The target was a BON domain-containing protein from Cyanobacteriota, possibly represented here by a single domain. Its binding site combined β-strands, which presented an exposed tryptophan and small aliphatic side chains, with neighboring helices and loops bearing both acidic and basic residues. The binder was a nanobody of 118 residues. All structures and binding effects described here were computed, not measured.

Target sequence: MGWLKRLFGLEKPQNQQATVQAPDQPQQSYTVPAAPQTPDIPPERLGLSGEYDQSGLAKRVALAFDEDAEVADLDRVWVAQTGGTVVLKGDVPSQDKLNKLVSIAKGTYGATGVETDQVNVG

Starting nanobody: QWQLVESGGGLVQAGGSLRLSCTASGFTISDYNMGWYRQTAGNEREWVAFIDGGGRTSYADSVKGRFTISRDNAKNTVYLQMNSLKPEDTAVYYCAAEDYYNLGNSHWGQGTPVTVSS

Co-folded model of the target and the binder:
């Protein structure tokens, strides 16, 4: 069980979680006060721990699926992204489940759309 | 450096069969989800079949029961067995190694044409 583990190989995510990899941007060693503290990360590239992650949106969607009891056990569905568009693939057992997945994906920070063209219902 | 090469396409009569192969070099397909897509002139590529690293599969409704995707990680090759072919299956077939997370990082083959005559 678990979308993050199944799709991304991430345990809830304890030893090789990139959490220790906060984006350590070279600060502008220059004007003293508030050097920029974080880079401008596009919303769809914000990772699980606030770092730049090319697949940050997809991982955060997968985490949100893991946290929802109605969809957490679906294991024939895959999540990816193209830019800010979440792409769902696979087979869901019902339209209600697909609607739930889409709703969660649309509600995830950085999502600008959800594609379900590669999802079969039934 | 990185290549996917499809083969096995050609001309076949309706009702016939073909087996497409897609062999990777320069990377290991075990690290990727693999897919087959097809495209006719003037149209977007259409998804056909998908297989993840664990061997689980999904198919477009138009090919379910007729096509089977499989992978042989030891040969770094993914296959598409196409049975009961119809003229509407005529297309150029593309293999893709899909990044698990970001489809913009996917690798594509050059395509192999399949023509199904009636």
């Amino acid at each position: 069980m678990g979308w993050l583990k199944r799709l991304f190989g991430l345990e809830k995510p304890q030893n090789q979680q990139a959490t220790v990899q906060a984006p350590d941007q070279p600060q502008q060693s220059y004007t003293v006060p508030a050097a920029p503290q974080t880079p401008d990360i596009p919303p769809e590239r914000l990772g699980l721990s606030g770092e730049y992650d090319q697949s940050g949106l997809a991982k955060r969607v997968a985490l949100a699926f893991d946290e929802d009891a109605e969809v957490a056990d679906l294991d024939r569905v895959w999540v990816a992204q193209t830019g800010g568009t979440v792409v769902l693939k696979g087979d869901v057992p019902s339209q209600d489940k697909l609607n739930k997945l889409v709703s969660i994906a649309k509600g995830t920070y950085g999502a600008t759309g959800v594609e379900t063209d590669q999802v079969n219902v039934g | 450096q990185w290549q996917l090469v499809e083969s096995g396409g050609g001309l076949v009569q309706a009702g016939g069969s073909l087996r497409l192969s897609c062999t990777a070099s320069g990377f290991t397909i075990s690290d990727y989800n693999m897919g087959w897509y097809r495209q006719t002139a003037g149209n977007e590529r259409e998804w056909v079949a998908f297989i993840d690293g664990g061997g689980r599969t999904s198919y477009a409704d138009s090919v379910k029961g007729r096509f089977t995707i499989s992978r042989d990680n030891a040969k770094n090759t993914v296959y598409l067995q196409m049975n009961s072919l119809k003229p509407e299956d005529t297309a150029v077939y593309y293999c893709a190694a899909e990044d698990y997370y970001n489809l913009g990082n996917s690798h594509w083959g050059q395509g192999t044409p399949v023509t199904v005559s009636s």

In the starting model, the nanobody engaged the site through its CDR2 and CDR3 loops and several framework residues. Each candidate was made from, and compared with, the best design at that point, called the parent. All substitutions were in the nanobody.

## Candidate 1: D52→I

The CDR2 substitution D52→I brought a large predicted loss, and the starting design remained the parent. The aspartate had lain against target W78 and formed a hydrogen bond with it. Isoleucine has no polar group for that bond, a plausible cause of the loss, although the candidate could not be placed reliably on the target.

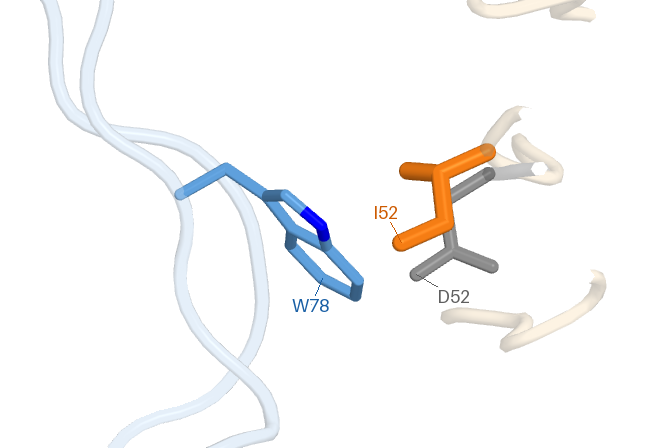
D52→I beside target W78, with the old side chain in gray, the new one in orange and the target in blue. In every panel, a dashed line is a polar contact in that particular model; a bond that most other predictions lack is treated as absent in the text.

## Candidate 2: R56→Y and N102→D

With R56→Y in CDR2 and N102→D in CDR3, predicted affinity rose, and this candidate became the parent. Tyrosine kept the contact with target W78, gave up a hydrogen bond to the backbone of target D75 and removed a positive charge near target R6.

The asparagine had only grazed the target. Aspartate formed a salt bridge with target R45, rested against target T82 and accepted a hydrogen bond from the backbone of target G83. Nearby, binder Y101 lost contact with target S55. This comparison alone could not apportion the gain between the substitutions.

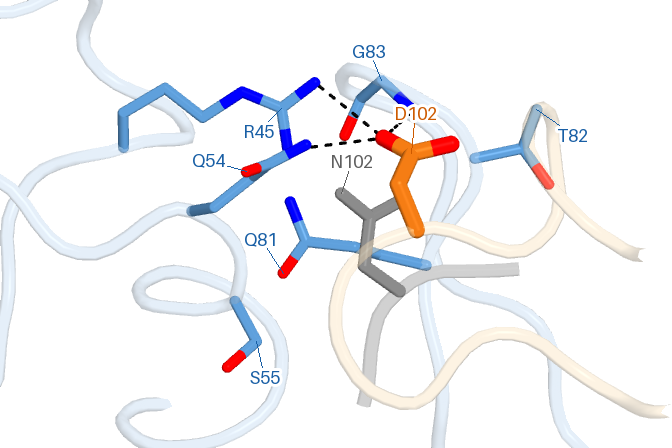
N102→D among target R45, Q54, S55, Q81, T82 and G83.

## Candidate 3: L103→D

L103→D, in CDR3, was predicted to destabilize the complex severely and was set aside. The leucine had nestled against target A80, Q81 and V87 while its backbone hydrogen-bonded to that of Q81. No dependable binding geometry emerged for aspartate, whose charge would probably be costly to strip of water on this largely nonpolar patch.

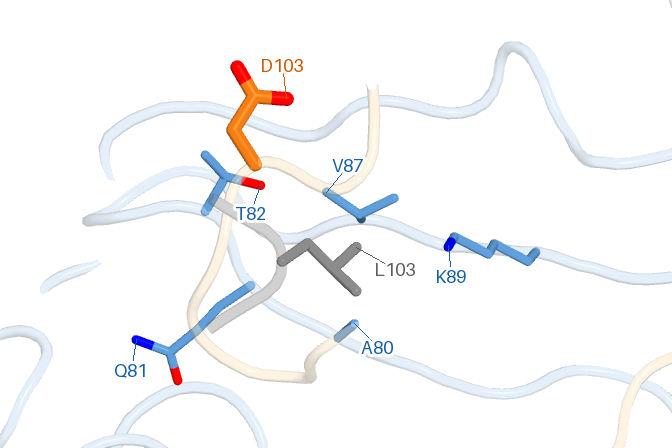
L103→D with target A80, Q81, T82, V87 and K89.

## Candidate 4: F50→M

Predicted affinity fell with F50→M in CDR2, so the parent was kept. Methionine touched target W78 and K89, as phenylalanine had, but the nanobody shifted. Binder Y100 reached target L7, and binder Y101 exchanged target Q54 for S55 and a hydrogen bond to the backbone of target L4. Binder D102 lost its hold on target T82 and G83. A flexible chain may have seated the nanobody less precisely than a rigid ring.

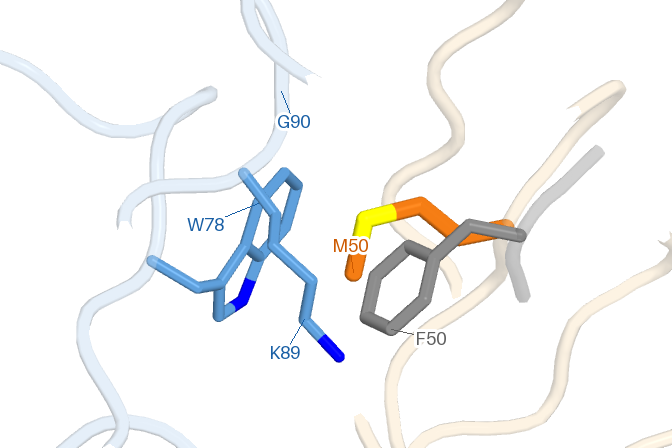
F50→M beside target W78, K89 and G90.

## Candidate 5: S58→D

The CDR2 substitution S58→D was predicted to be very harmful and was not retained. Serine had formed a hydrogen bond with target D91. The candidate's position was uncertain, but replacing a hydroxyl with a carboxylate would be expected to turn that pairing into repulsion between two negative charges.

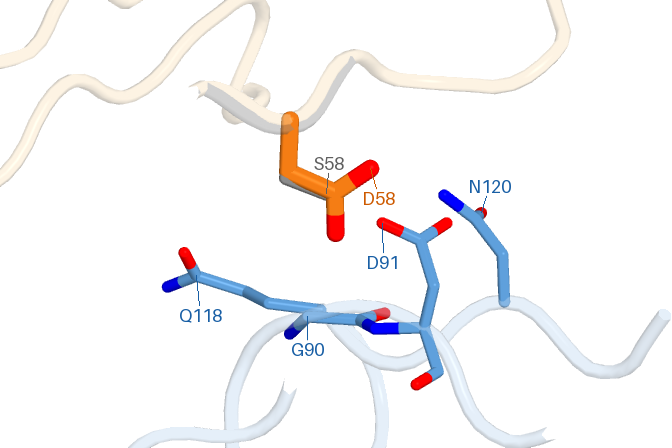
S58→D, laid onto the parent's pose, near target G90, D91, Q118 and N120.

## Candidate 6: Y100→F and Y101→R

Together, Y100→F and Y101→R in CDR3 gave a predicted loss, and neither was carried forward. In the parent, Y100 had leaned on target F8 and Y101 on target Q54. One substitution removed a hydroxyl, while the other exchanged a ring for a positive charge. With both made at once and no trustworthy model of the complex, the cause remained unresolved.

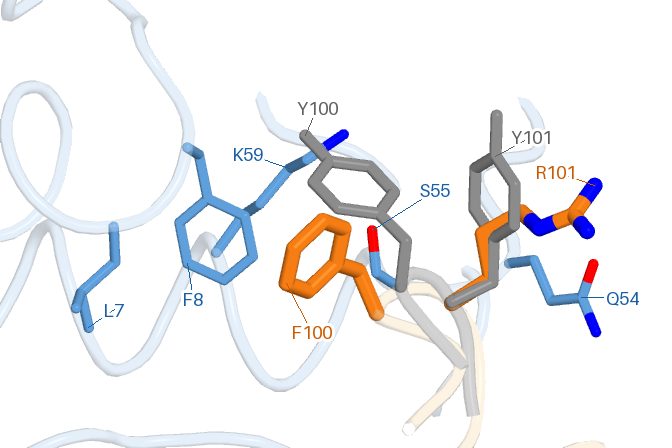
Y100→F and Y101→R with target L7, F8, Q54, S55 and K59.

## Candidate 7: F50→Q

F50→Q made predicted affinity fall steeply, leaving the parent in place. The phenyl ring had lain against target W78 and K89, and no convincing arrangement was found with glutamine. A polar amide was probably a poorer partner for the indole ring and the hydrocarbon stem of lysine than even methionine had been.

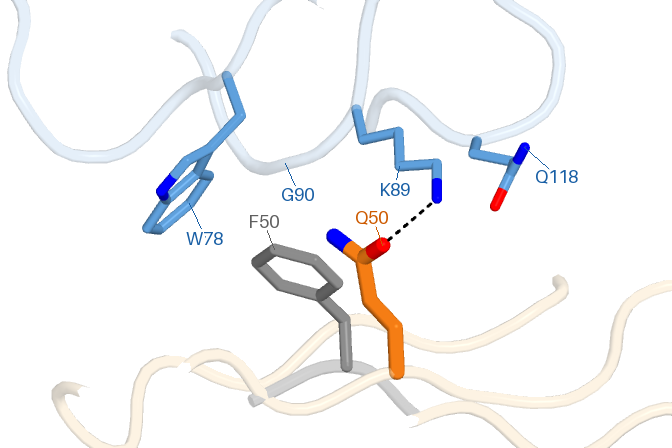
F50→Q near target W78, K89, G90 and Q118.

## Candidate 8: Y56→R

Y56→R restored the original CDR2 residue and was predicted to stabilize the complex, making this the new parent. Arginine kept the contact with target W78 and engaged target D75 through a salt bridge and a hydrogen bond to its backbone. The backbone of binder T57 also gained a hydrogen bond to target R76. These interactions apparently outweighed the proximity of positive charges on target R6 and R76.

The parent now differed from the start only by N102→D, which identified that substitution as the helpful part of candidate 2.

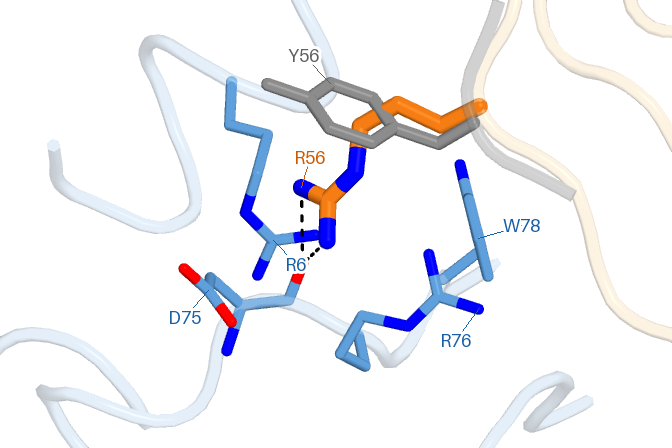
Y56→R among target R6, D75, R76 and W78.

## Candidate 9: Y101→F

In CDR3, Y101→F was predicted to be harmless but offered no advantage, so tyrosine stayed. Either ring rested against target Q54, suggesting that the hydroxyl contributed little in this parent.

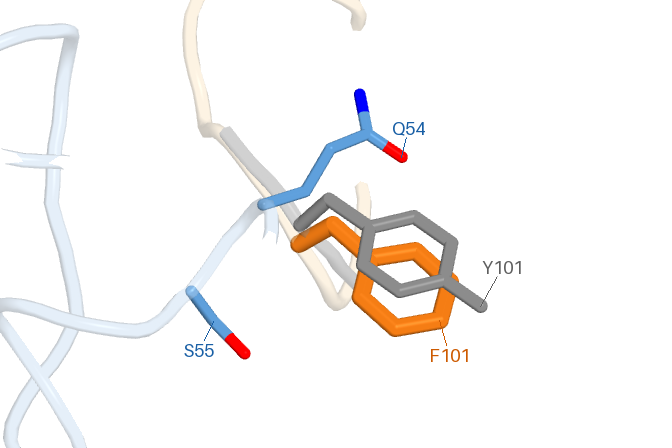
Y101→F beside target Q54 and S55.

## Candidate 10: D102→A

A large predicted loss followed D102→A in CDR3, and the aspartate was kept. A methyl group could reproduce neither the salt bridge to target R45 nor the side-chain hydrogen bond to the backbone of target G83, and it offered less surface to target T82. Although the candidate's binding mode was unresolved, the result agreed with a preference for an acid here.

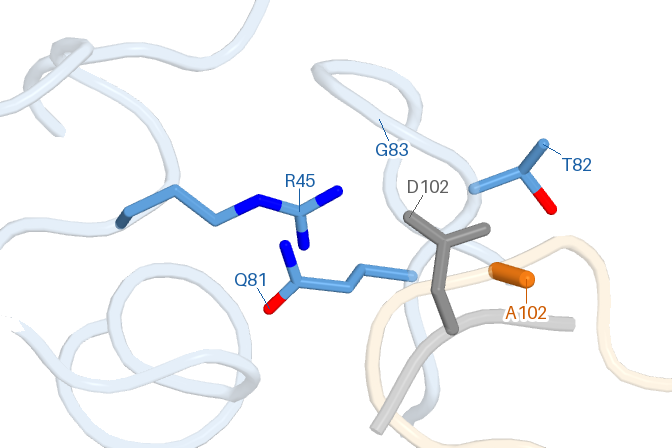
D102→A with target R45, Q81, T82 and G83.

## Candidate 11: D52→M and Y100→H

Combining D52→M in CDR2 with Y100→H in CDR3 was predicted to destabilize the complex greatly, and both were dropped. Methionine still touched target W78 but lacked the hydrogen bond. At binder position 100, tyrosine and histidine each only skimmed the surface around target F8 and S55. The missing bond was the more visible change, but the effects of the two substitutions could not be separated.

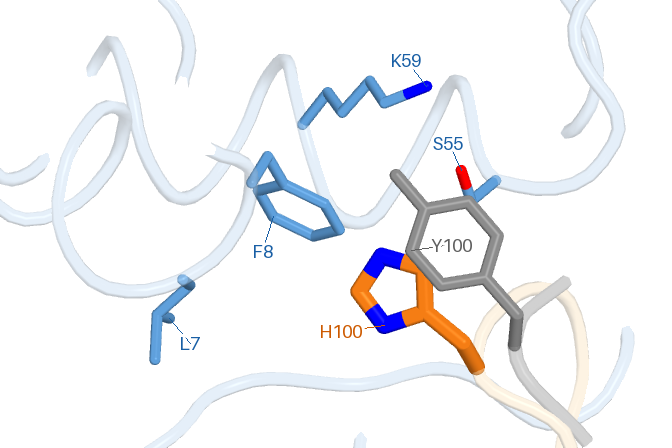
Y100→H near target L7, F8, S55 and K59.

## Candidate 12: Y101→N

Predicted affinity was essentially unchanged by Y101→N, and the parent stood. The smaller, polar asparagine maintained the contact with target Q54, which therefore did not seem to require an aromatic ring.

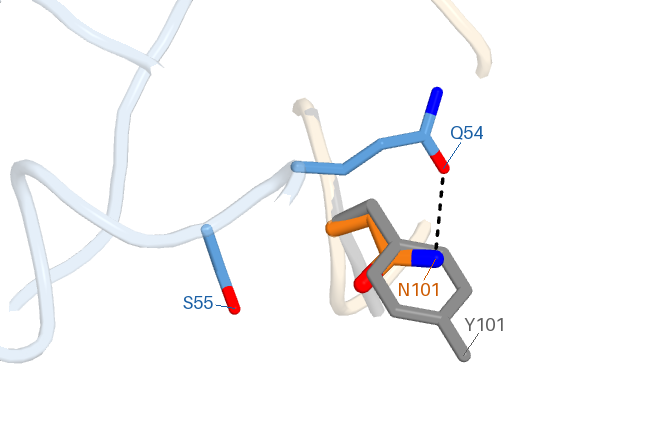
Y101→N beside target Q54 and S55.

## Candidate 13: F50→V

F50→V was predicted to be highly harmful and was discarded. The complex could not be modelled with confidence, but the short, branched valine probably could not span target W78 and K89 as phenylalanine had. Alongside methionine and glutamine, it suggested that this position needed size and shape as well as nonpolar character.

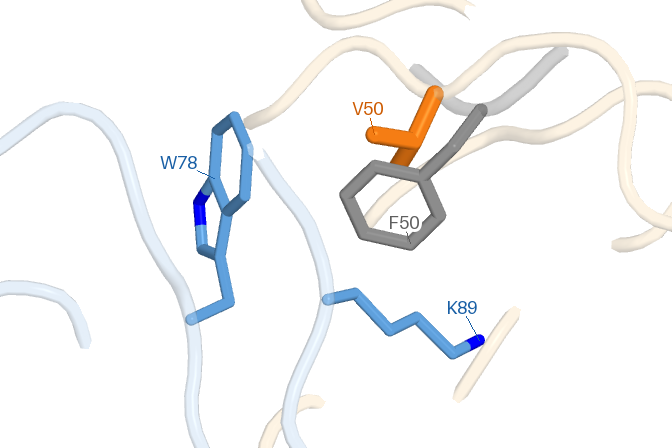
F50→V with target W78 and K89.

## Candidate 14: D52→V

With D52→V, predicted affinity fell sharply, and the parent was retained. Valine preserved the contact with target W78 but lost the hydrogen bond. Every candidate with a nonpolar residue at binder position 52 had thus fared poorly, implying that packing could not replace an acceptor for the indole NH.

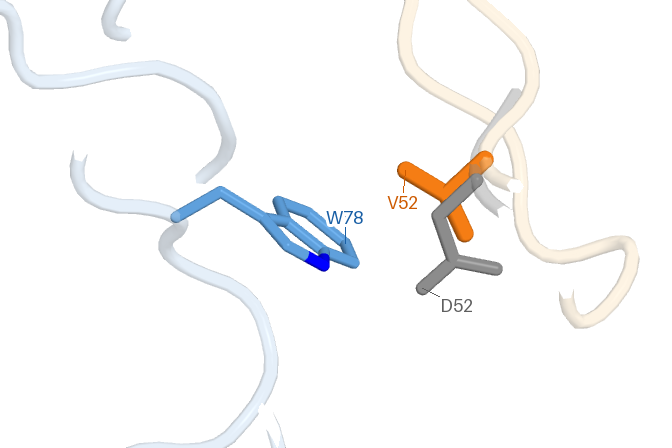
D52→V beside target W78.

## Candidate 15: R56→K

The conservative CDR2 substitution R56→K was predicted to be neutral, and arginine remained. Lysine kept the contact with target W78 and the hydrogen bond to the backbone of target D75. It lost the salt bridge to D75 but also avoided close approaches to target R6 and R76, changes that may have offset each other.

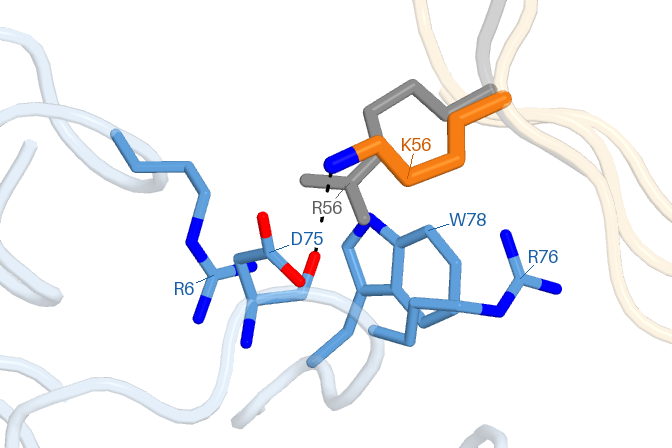
R56→K among target R6, D75, R76 and W78.

## Candidate 16: D102→L and G104→A

The CDR3 pair D102→L and G104→A produced a large predicted loss and was not adopted. Leucine removed the carboxylate that had engaged target R45 and G83, while alanine added a methyl group where glycine had scarcely reached target T82. No reliable placement was obtained. Losing the acid could have sufficed, as in candidate 10, but the effect of G104→A itself remained unknown.

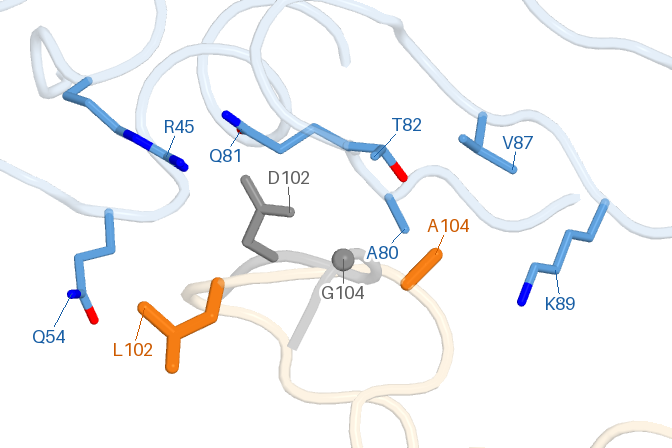
D102→L and G104→A with target R45, Q54, A80, Q81, T82, V87 and K89.

## Candidate 17: G104→D

G104→D in CDR3 gave a predicted gain, and this candidate became the parent. Where glycine had made almost no contact, aspartate formed a salt bridge with target R45, lay against target T82 and hydrogen-bonded to both T82 and the backbone of target G83.

Binder D102 ceded its contacts with target T82 and G83 but kept its salt bridge, so both acids now engaged target R45. Binder Y101 moved from target Q54 to S55 and K59, and its backbone hydrogen-bonded to that of target Q81. The gain plausibly reflected both the added charge pairing and the reseated loop.

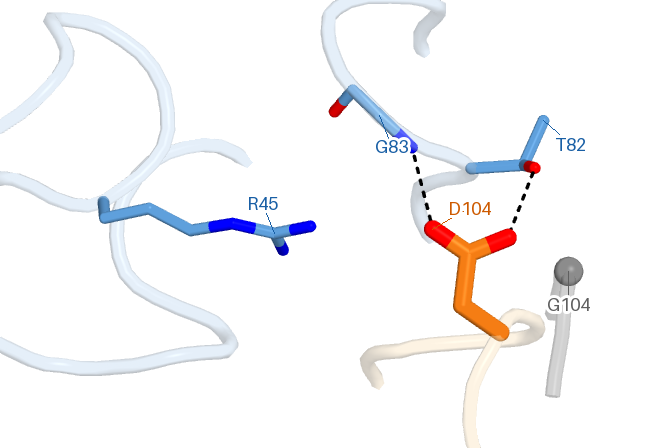
G104→D with target R45, T82 and G83.

## The resulting design

Candidate 17 was the best design overall. It carried N102→D and G104→D and showed a large predicted gain over the start, although its interface was modelled with only moderate confidence.

Final nanobody: QWQLVESGGGLVQAGGSLRLSCTASGFTISDYNMGWYRQTAGNEREWVAFIDGGGRTSYADSVKGRFTISRDNAKNTVYLQMNSLKPEDTAVYYCAAEDYYDLDNSHWGQGTPVTVSS

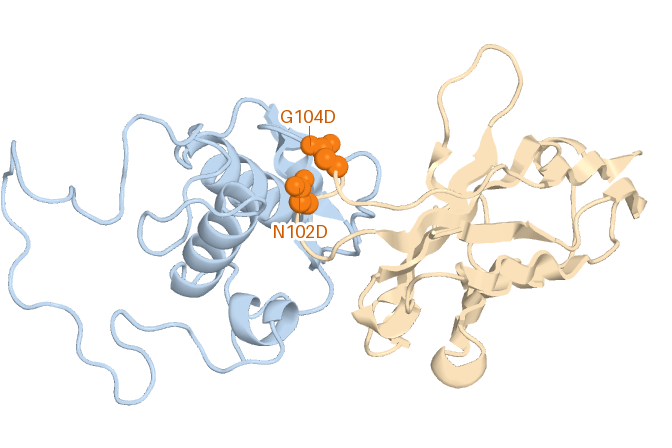
The whole final complex, with the target in pale blue, the nanobody in pale orange and the side chains that differ from the start as orange spheres.

## What the target asked of a binder

In CDR2, the predictions favored a close fit around target W78: an aromatic ring at binder position 50 and a hydrogen-bonding aspartate at 52. Binder position 56 suited a long basic residue, arginine or lysine, able to reach the backbone of target D75, and position 58 suited a small hydrogen-bond donor facing target D91.

In CDR3, they favored aspartates at 102 and 104 to meet target R45, with leucine between them covering target A80 and V87. Binder position 101 tolerated phenylalanine or asparagine, though only tested before G104→D broadened its contacts. The salt bridges from binder K64 and E98 to target D91 and K89, respectively, and the contact of binder W47 with target Q118 appeared in both the starting and final models, but their importance was untested.

The choices to avoid, according to the predictions, were a small, flexible or polar replacement for the ring at binder position 50, a nonpolar residue at 52, and removal of the acid at 102. Negative charge was predicted to help beside target R45, but to be very harmful at binder position 58, facing another acid, and at 103, facing a largely nonpolar surface.